Changing an antibody one swap at a time against a Thalassavirus YopX-domain protein

The target is a YopX protein domain-containing protein from Thalassavirus, and the sequence shown may be only one domain of it. The binder is an antibody Fv, with a heavy chain (H:) and a light chain (L:). Nothing here was measured at the bench: every structure and every effect described is the output of a structure prediction model. Residues are numbered sequentially along each chain as shown, not by an antibody scheme.

Target sequence: MKNFECVITSTQPDKYGNVITKEALEKFVGQSKHVYNSFDFSKPPVGMVQHTEIKGDMLIGRGTICDEFLEINDAFFVAPSFLIIKEGEENGHSVYEELEVMDYGLVLDHSDECATPIKEIK

Starting antibody: VH: EVQLVQSGAEVKKPGASVKVSCKASGFTITSYYIHWVRQRPGQGLEWIGWIYAKRGRTMFDPKFQGKARITVDASISTAYLELSRLRSDDTAVYYCSRGLSNYWGQGTLVTVSS VL: AVVMTQTPLSLPVTLGQPASISCKSSQSLPVSGGGIGLNWFQQRPGQSPKRLIYLVSRRASGVPDRFSGSGSGTDFTLKISRVEAEDLGVYYCWQGQSDPVTFGQGTKLEIK

Here is the predicted structure of the unmutated complex.
């Protein structure tokens, strides 16, 4: 297991125009959750997001991940899994106003352009 | 009001190129992904690619790589799809969409025939 | 790329009766947020596609509750509890979890 950091997601519109409000994104702060490869919850987790904070409109995550996922630079992203508690619609796309954080997925493609790949930290 | 208005129908010969426009109003075109999708006569939807002009990024289905080019001119709030080396099986209605949401252009028929 | 396979491709129906459409993906798709997962479009004749279902089971705004989506992993289903005339058209499942975006072949819902 190695330590990682990344931008998990943001309040910017994703590839499909969906938006997480800042208020909804704040629900991710202070929660530790497992990371599952490709959102496959039928298999053991491959890591954990242990610390979260918001910087501007971005959710920053830090935690631990299996070593092999850090061997290829800039390959993997951490994306959130959540239940939608409250949702609106604005300009023909979903606006997630309140979420319950479930776990995280390790993915090769992230729908939020502001997300960054996992990077090893000390 | 969010709108996407596309250029008119085109008739082309095999080997030619076509450039379809998609003019956006009611939103900042560079802040959203603009997708291009085609639908050949009597057939299903085929995704071509997207552009995210704020970051200068594009992505294409492999079968359109090197055939399609997607650009945005932010000064006139307009996205473009350019297809090169047209074949008869490129005959289709071409759509632009903001995020594959409920906001779609009206479609542009491109007919490729000898 | 993720292959989306719909069955049937043509679905003759009697108005007022239920309808069911199957979609299988070549890779597992999420059933909760974090990506767009498995989605359904409705395309009425001569119109652009419209959002119907997203994240497997969530109805888009304005979609009647006679439409429901279900499934997990690689197997997904769209159901219409009582088909109405306005429901006639083509239904596409699609995934946006991984680039490229991929669509099923479409299922044409038409009168028997």
């Amino acid at each position: 297991m190695k330590n990682f950091e990344c931008v998990i997601t943001s309040t910017q519109p994703d590839k499909y125009g969906n938006v997480i409000t800042k208020e909804a994104l704040e629900k991710f702060v202070g929660q530790s959750k497992h990371v599952y490869n490709s959102f496959d919850f039928s298999k053991p987790p491959v890591g954990m997001v242990q610390h979260t904070e918001i910087k501007g409109d971005m959710l920053i995550g830090r935690g631990t991940i299996c070593d092999e996922f850090l061997e290829i630079n800039d390959a993997f992203f951490v994306a959130p899994s959540f239940l939608i508690i409250k949702e609106g619609e604005e300009n023909g796309h979903s606006v997630y106003e309140e979420l319950e954080v479930m776990d995280y997925g390790l993915v090769l493609d992230h729908s939020d352009e502001c997300a960054t790949p996992i990077k090893e930290i000390k | 009001e969010v709108q996407l208005v596309q250029s008119g129908a085109e008739v082309k010969k095999p080997g030619a190129s076509v450039k379809v426009s998609c003019k956006a109003s009611g939103f900042t075109i560079t802040s959203y992904y603009i997708h291009w999708v085609r639908q050949r006569p009597g057939q299903g939807l085929e995704w071509i690619g997207w552009i995210y002009a704020k970051r200068g990024r594009t992505m294409f289905d492999p079968k359109f790589q090197g055939k399609a080019r997607i650009t945005v001119d932010a000064s006139i709030s307009t996205a473009y799809l350019e297809l090169s080396r047209l074949r008869s099986d490129d005959t289709a209605v071409y759509y632009c969409s903001r995020g594959l949401s409920n906001y779609w252009g009206q479609g542009t028929l491109v007919t490729v025939s000898s | 790329a993720v292959v989306m396979t719909q069955t049937p491709l043509s679905l003759p129906v009697t108005l007022g009766q239920p309808a069911s459409i199957s979609c299988k993906s070549s890779q597992s798709l999420p059933v909760s947020g974090g990506g767009i997962g498995l989605n359904w479009f409705q395309q009425r004749p001569g119109q652009s596609p419209k959002r119907l279902i997203y994240l497997v089971s969530r109805r888009a705004s304005g979609v009647p509750d006679r439409f429901s989506g279900s499934g997990s992993g690689t197997d997904f289903t769209l159901k219409i509890s009582r088909v109405e005339a306005e429901d006639l058209g083509v239904y596409y499942c699609w995934q946006g979890q991984s680039d490229p975006v991929t669509f099923g072949q479409g299922t044409k819902l038409e009168i028997k």

The site on the target combines strands and loops. The strand residues include P80 to F82, I84, E87, E89 and H93 to Y96; the loops include Q12 to Y16, F39, N91, G92 and D109 to C114. It offers acidic side chains (E87, E89, E113), a basic one (K15) and a prominent aromatic ring (Y16). In the starting model the heavy chain mostly covers the Q12 to Y16 loop and E113, while the light chain lies along the strands and also reaches Y16. Each mutant below is compared with the baseline, meaning the best design so far.

The first mutant carries two swaps in the third heavy-chain loop, H:L100D and H:Y103F. In the baseline, H:L100 rests against target Y16, while H:Y103 contacts N91 and G92 and hydrogen-bonds to the backbone of G92. The modelled interface deteriorates severely, so the baseline stays. No dependable pose emerges, which leaves no new contacts to read. Aspartate puts a charge where a greasy side chain met an aromatic ring, and phenylalanine lacks tyrosine's hydroxyl; either could contribute, but the pair cannot be separated.

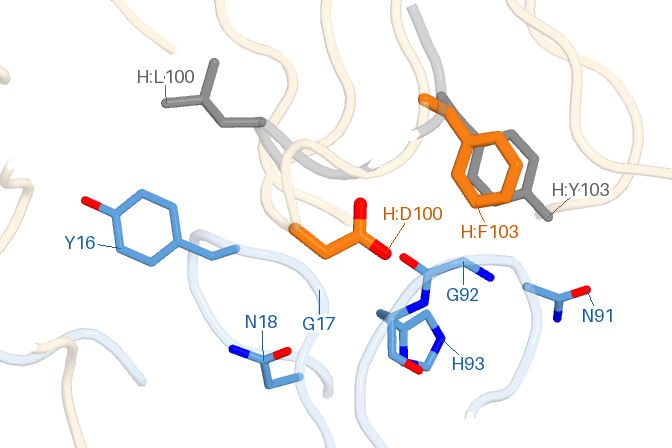
Close-up of H:L100D and H:Y103F, laid onto the earlier design's pose, with the old side chains gray, the new ones orange and target residues Y16, G17, N18, N91, G92 and H93 blue. These views use one predicted model apiece and draw its polar contacts as dashes; the description keeps to bonds found in a majority of the models.

The second mutant is L:S61E, in the second light-chain loop. The serine hydrogen-bonds to target E89. With glutamate there, the model forecasts a large loss, and the baseline is kept. Again the prediction settles on no reliable arrangement. A likely reason is charge: glutamate brings a second negative group towards E89, where serine is neutral.

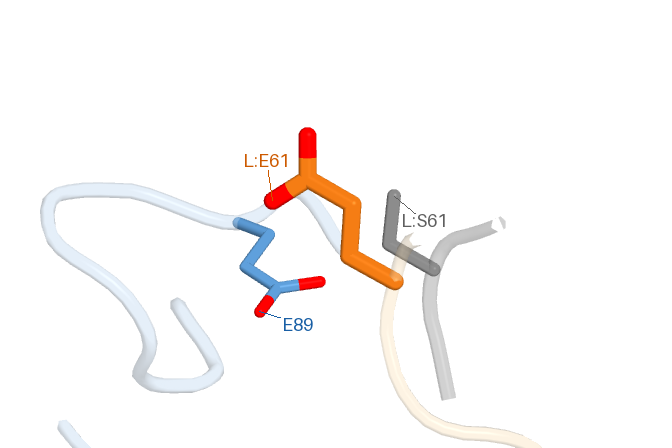
Close-up of L:S61E with target residue E89.

The next swap is H:Y33S, in the first heavy-chain loop. H:Y33 lies against target D14 and K15 and hydrogen-bonds to E113. The mutant is expected to reduce affinity greatly, and the baseline is unchanged. Its binding pose is too uncertain to interpret. Serine keeps a hydroxyl but loses the large aromatic ring, so the lost contact surface probably matters.

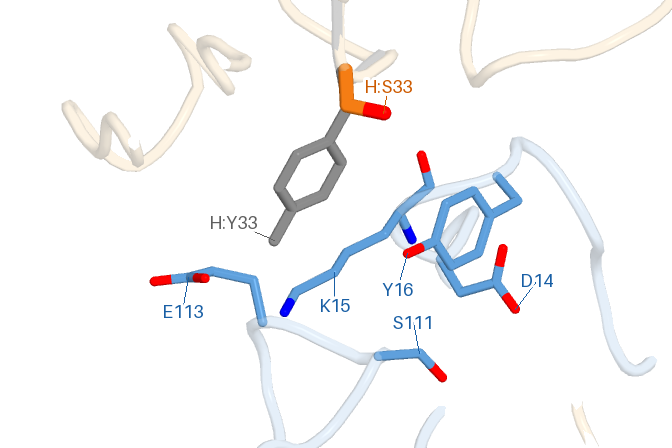
Close-up of H:Y33S, laid onto the earlier design's pose, with target residues D14, K15, Y16, S111 and E113.

L:Y54K changes a framework residue of the light chain. The tyrosine packs against target E87 and hydrogen-bonds to it. Predicted affinity increases, and L:K54 is carried forward into a new baseline. The lysine forms a salt bridge with E87 and hydrogen bonds to N18, S94 and Y96. Nearby, L:R51 gains a hydrogen bond to the backbone of Y16, while H:V2 loses its contact with N91. The simplest inference is that a positive charge suits acidic E87 better than a neutral ring does.

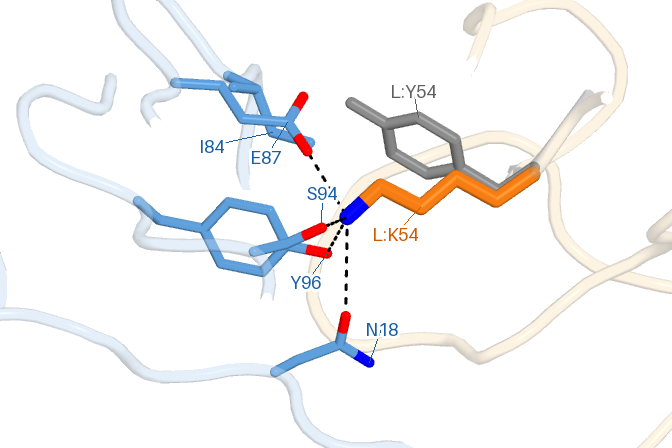
Close-up of L:Y54K with target residues N18, I84, E87, S94 and Y96.

L:G33T falls in the first light-chain loop. The glycine has no side chain to offer; its backbone pairs with the backbone of target F82. The result is a predicted loss, and the baseline stands. The threonine touches F39, but the pairing with F82 is gone. L:S32 now reaches S81 through its backbone rather than its side chain, L:K54 loses its bond to N18, and L:S98 gains contact with D109. Added bulk may be what disturbs the close backbone pairing.

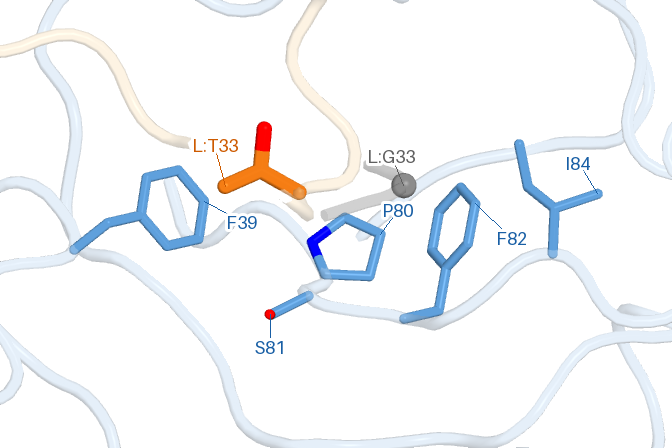
Close-up of L:G33T with target residues F39, P80, S81, F82 and I84.

L:G96L sits in the third light-chain loop, where the glycine's backbone hydrogen-bonds to target Y16. Predicted affinity decreases sharply; the baseline remains. The backbone bond survives and the leucine even packs against Y16. However, H:H35 and H:L100 both lose their contact with that same ring, and L:P30 leaves F39. New contacts appear from H:K54 to Q12, H:R98 to H93 and L:S32 to F39. The larger side chain may be crowding its neighbours around Y16.

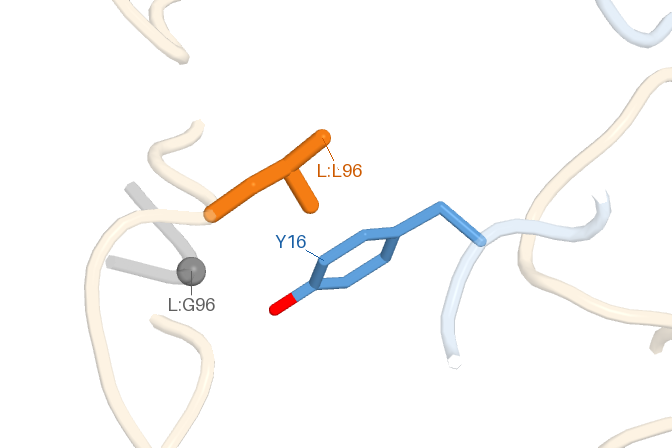
Close-up of L:G96L with target residue Y16.

H:S101Y is a swap in the third heavy-chain loop. The serine makes only marginal contact with target G92. The modelled interface deteriorates by a wide margin, leaving the baseline in place. The model finds no trustworthy pose for this mutant. Tyrosine is far bulkier than serine, so lack of room is a reasonable guess.

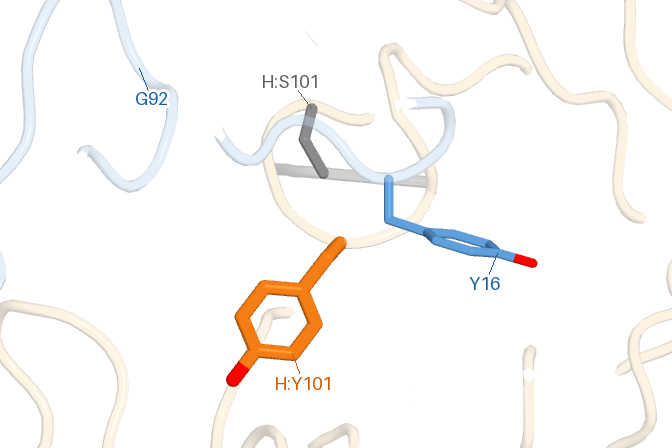
Close-up of H:S101Y with target residues Y16 and G92.

H:S101T tries another residue at the same position, where the serine still only grazes target G92. The modelled interface improves, and H:T101 joins the baseline. The threonine makes slight contact with Y16, G17 and G92, while H:Y33 loses its hydrogen bond to E113. Threonine is only a little larger than serine, which may let it fit where tyrosine did not, but these faint contacts do not really explain the gain.

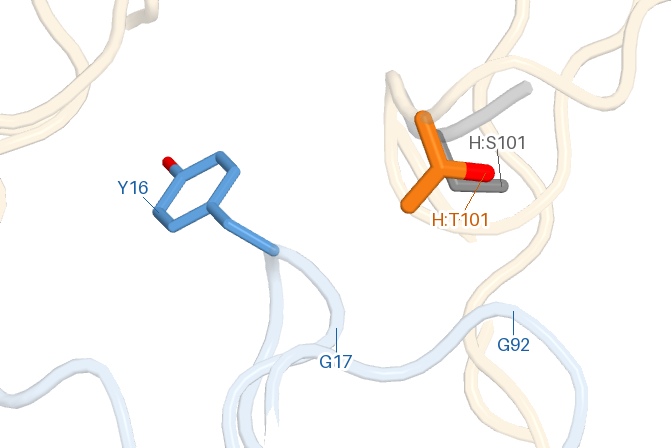
Close-up of H:S101T with target residues Y16, G17 and G92.

L:S32Y returns to the first light-chain loop. The serine hydrogen-bonds to target S81. A large predicted loss follows, and the baseline holds. The tyrosine packs against F39, H:Y32 gains contact with P13, and the backbone of L:G33 pairs with that of P80. In exchange, H:L100 and L:I36 lose contact with Y16, and L:P30 loses F39. The tyrosine's size may be the problem, since its new aromatic contact comes with the loss of several others.

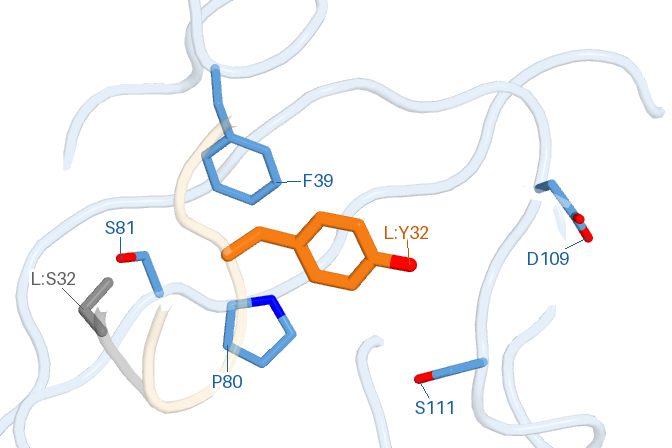
Close-up of L:S32Y, with the old binder laid onto the new pose, and target residues F39, P80, S81, D109 and S111.

L:R58Y lies in the second light-chain loop. The arginine packs against target I84 and forms a salt bridge with E87. The mutant is expected to reduce affinity heavily, so the baseline does not move. The tyrosine still packs against I84 and hydrogen-bonds to its backbone, and H:Y32 and H:Y33 gain hydrogen bonds to H93 and E113. Lost are the salt bridge, the packing of H:Y33 on E113 and of L:I36 on S111, and the bond from L:K54 to N18. Tyrosine has no positive charge to answer E87, which probably accounts for much of the drop.

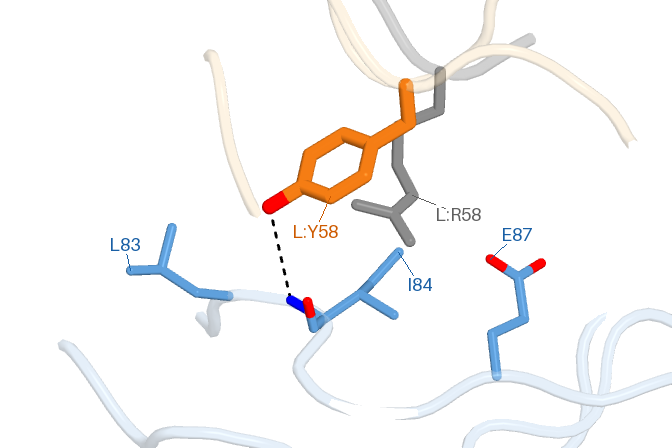
Close-up of L:R58Y with target residues L83, I84 and E87.

L:G33D places a different side chain at the glycine whose backbone pairs with target F82. The model predicts a steep loss, and the baseline is retained. The aspartate packs against F82 and I84 and hydrogen-bonds to the backbone of I84, and H:Y32 touches P13, but the pairing with F82 is missing. As with threonine, a side chain where there was none may be hard to accommodate; here it is also charged, beside hydrophobic neighbours.

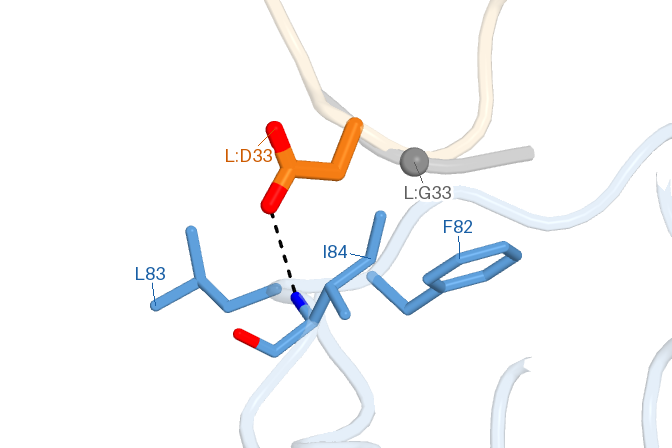
Close-up of L:G33D with target residues F82, L83 and I84.

L:G33P is a third swap at this glycine, again starting from its backbone pairing with target F82. Predicted affinity falls a long way, and the baseline is kept. The proline packs against F39, and H:Y32 gains contact with P13 and a hydrogen bond to H93. The F82 pairing disappears, along with the bonds from L:S32 to S81 and L:K54 to N18 and the packing of H:Y33 on E113. Threonine, aspartate and proline differ in polarity but are all larger than glycine, so size is the reason that fits all three.

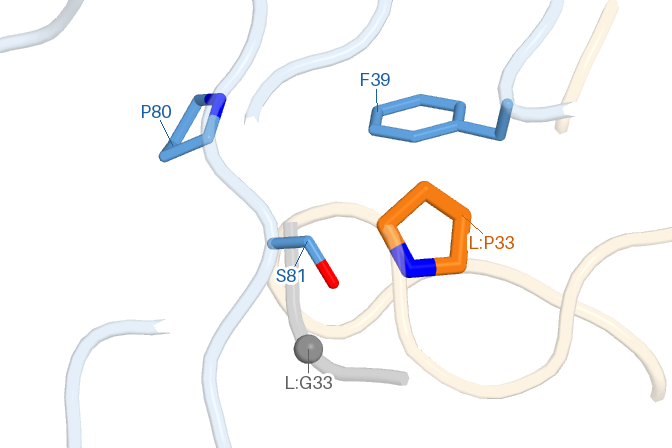
Close-up of L:G33P, with the old binder laid onto the new pose, and target residues F39, P80 and S81.

Another mutant combines H:Y32D, in the first heavy-chain loop, with H:G99S, in the third. H:Y32 packs against target H93, and H:G99 grazes K15, Y16 and G17. The pair brings a predicted gain, and both swaps enter the baseline. The aspartate hydrogen-bonds to H93, the serine packs against Y16, and H:R98 adds both packing and a hydrogen bond to H93. On the light chain, L:S32 exchanges its bond to S81 for packing on F39, and L:I36 loses Y16 and S111. A polar partner for H93 may help, but neither swap was tried alone, so the credit is shared.

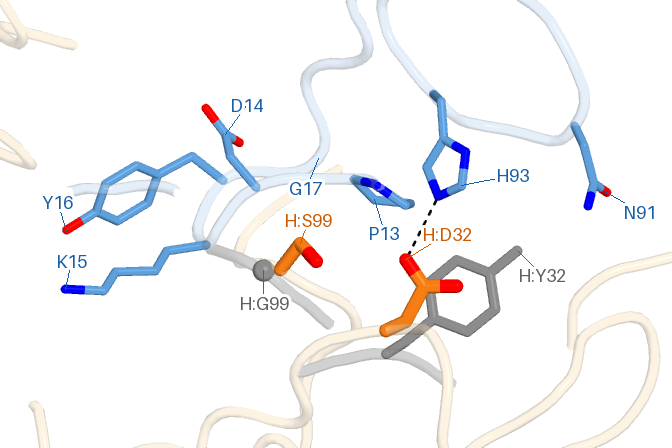
Close-up of H:G99S and H:Y32D with target residues P13, D14, K15, Y16, G17, N91 and H93.

H:H35N is in the first heavy-chain loop. The histidine's side chain hydrogen-bonds to the backbone of target K15 and packs against Y16. The modelled interface deteriorates, and the baseline stays as it is. The asparagine keeps no lasting contact with the target, and H:L100 and L:V101 also lose Y16. Asparagine is polar but smaller and has no aromatic ring, which may leave Y16 less well supported.

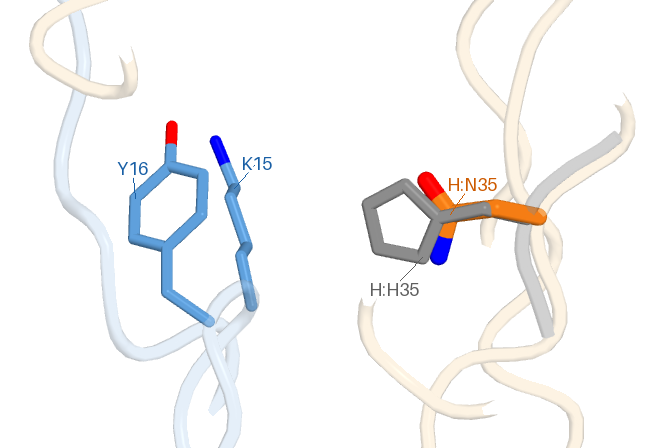
Close-up of H:H35N with target residues K15 and Y16.

The best design therefore carries L:Y54K, H:S101T, H:Y32D and H:G99S. Its predicted affinity is far above that of the starting antibody, and its modelled interface is confident, though whether it binds in reality is unknown.

Final antibody: VH: EVQLVQSGAEVKKPGASVKVSCKASGFTITSDYIHWVRQRPGQGLEWIGWIYAKRGRTMFDPKFQGKARITVDASISTAYLELSRLRSDDTAVYYCSRSLTNYWGQGTLVTVSS VL: AVVMTQTPLSLPVTLGQPASISCKSSQSLPVSGGGIGLNWFQQRPGQSPKRLIKLVSRRASGVPDRFSGSGSGTDFTLKISRVEAEDLGVYYCWQGQSDPVTFGQGTKLEIK

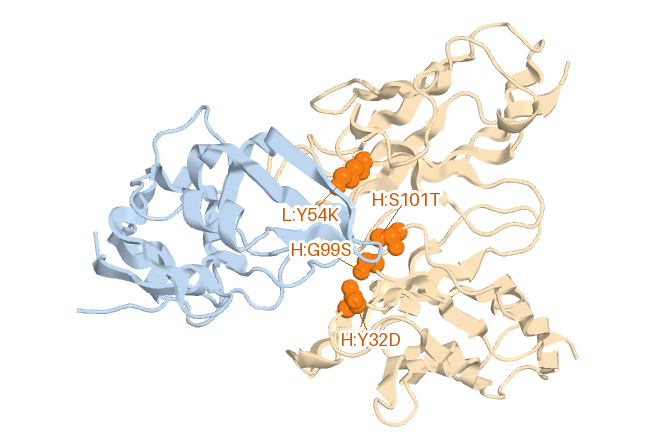
The whole final complex, with the target pale blue, the binder pale orange and the side chains that differ from the start shown as orange spheres.

What does this target want from a binder? Around E87, the predictions favor positive charge: lysine at L:54 does better than tyrosine, and arginine at L:58 does far better than tyrosine. Near E89, a small neutral serine at L:61 is preferred to glutamate, so added negative charge is best avoided there.

Y16 is the aromatic centre of the site. In the final model it is contacted by H:H35, H:S99, H:L100, L:W94 and L:V101. The predictions favor keeping histidine over asparagine at H:35, and keeping L:96 as glycine, since leucine there costs the ring other partners. At H:33, a large aromatic side chain beside D14, K15 and E113 is strongly preferred to serine.

Along the strands, the light chain needs to stay slim. Glycine at L:33 outperforms threonine, aspartate and proline, and serine at L:32 outperforms tyrosine. At H:101 a modest side chain is favored: threonine over serine, and serine over tyrosine.

Some lessons stay tentative. Aspartate at H:32, near H93, and serine at H:99, near Y16, are favored only as a pair. Replacing H:L100 and H:Y103 together is strongly disfavored, without showing which matters more. The salt bridges from H:R57 to E113 and from L:D99 to K15 look useful in the model, but no swap tested them.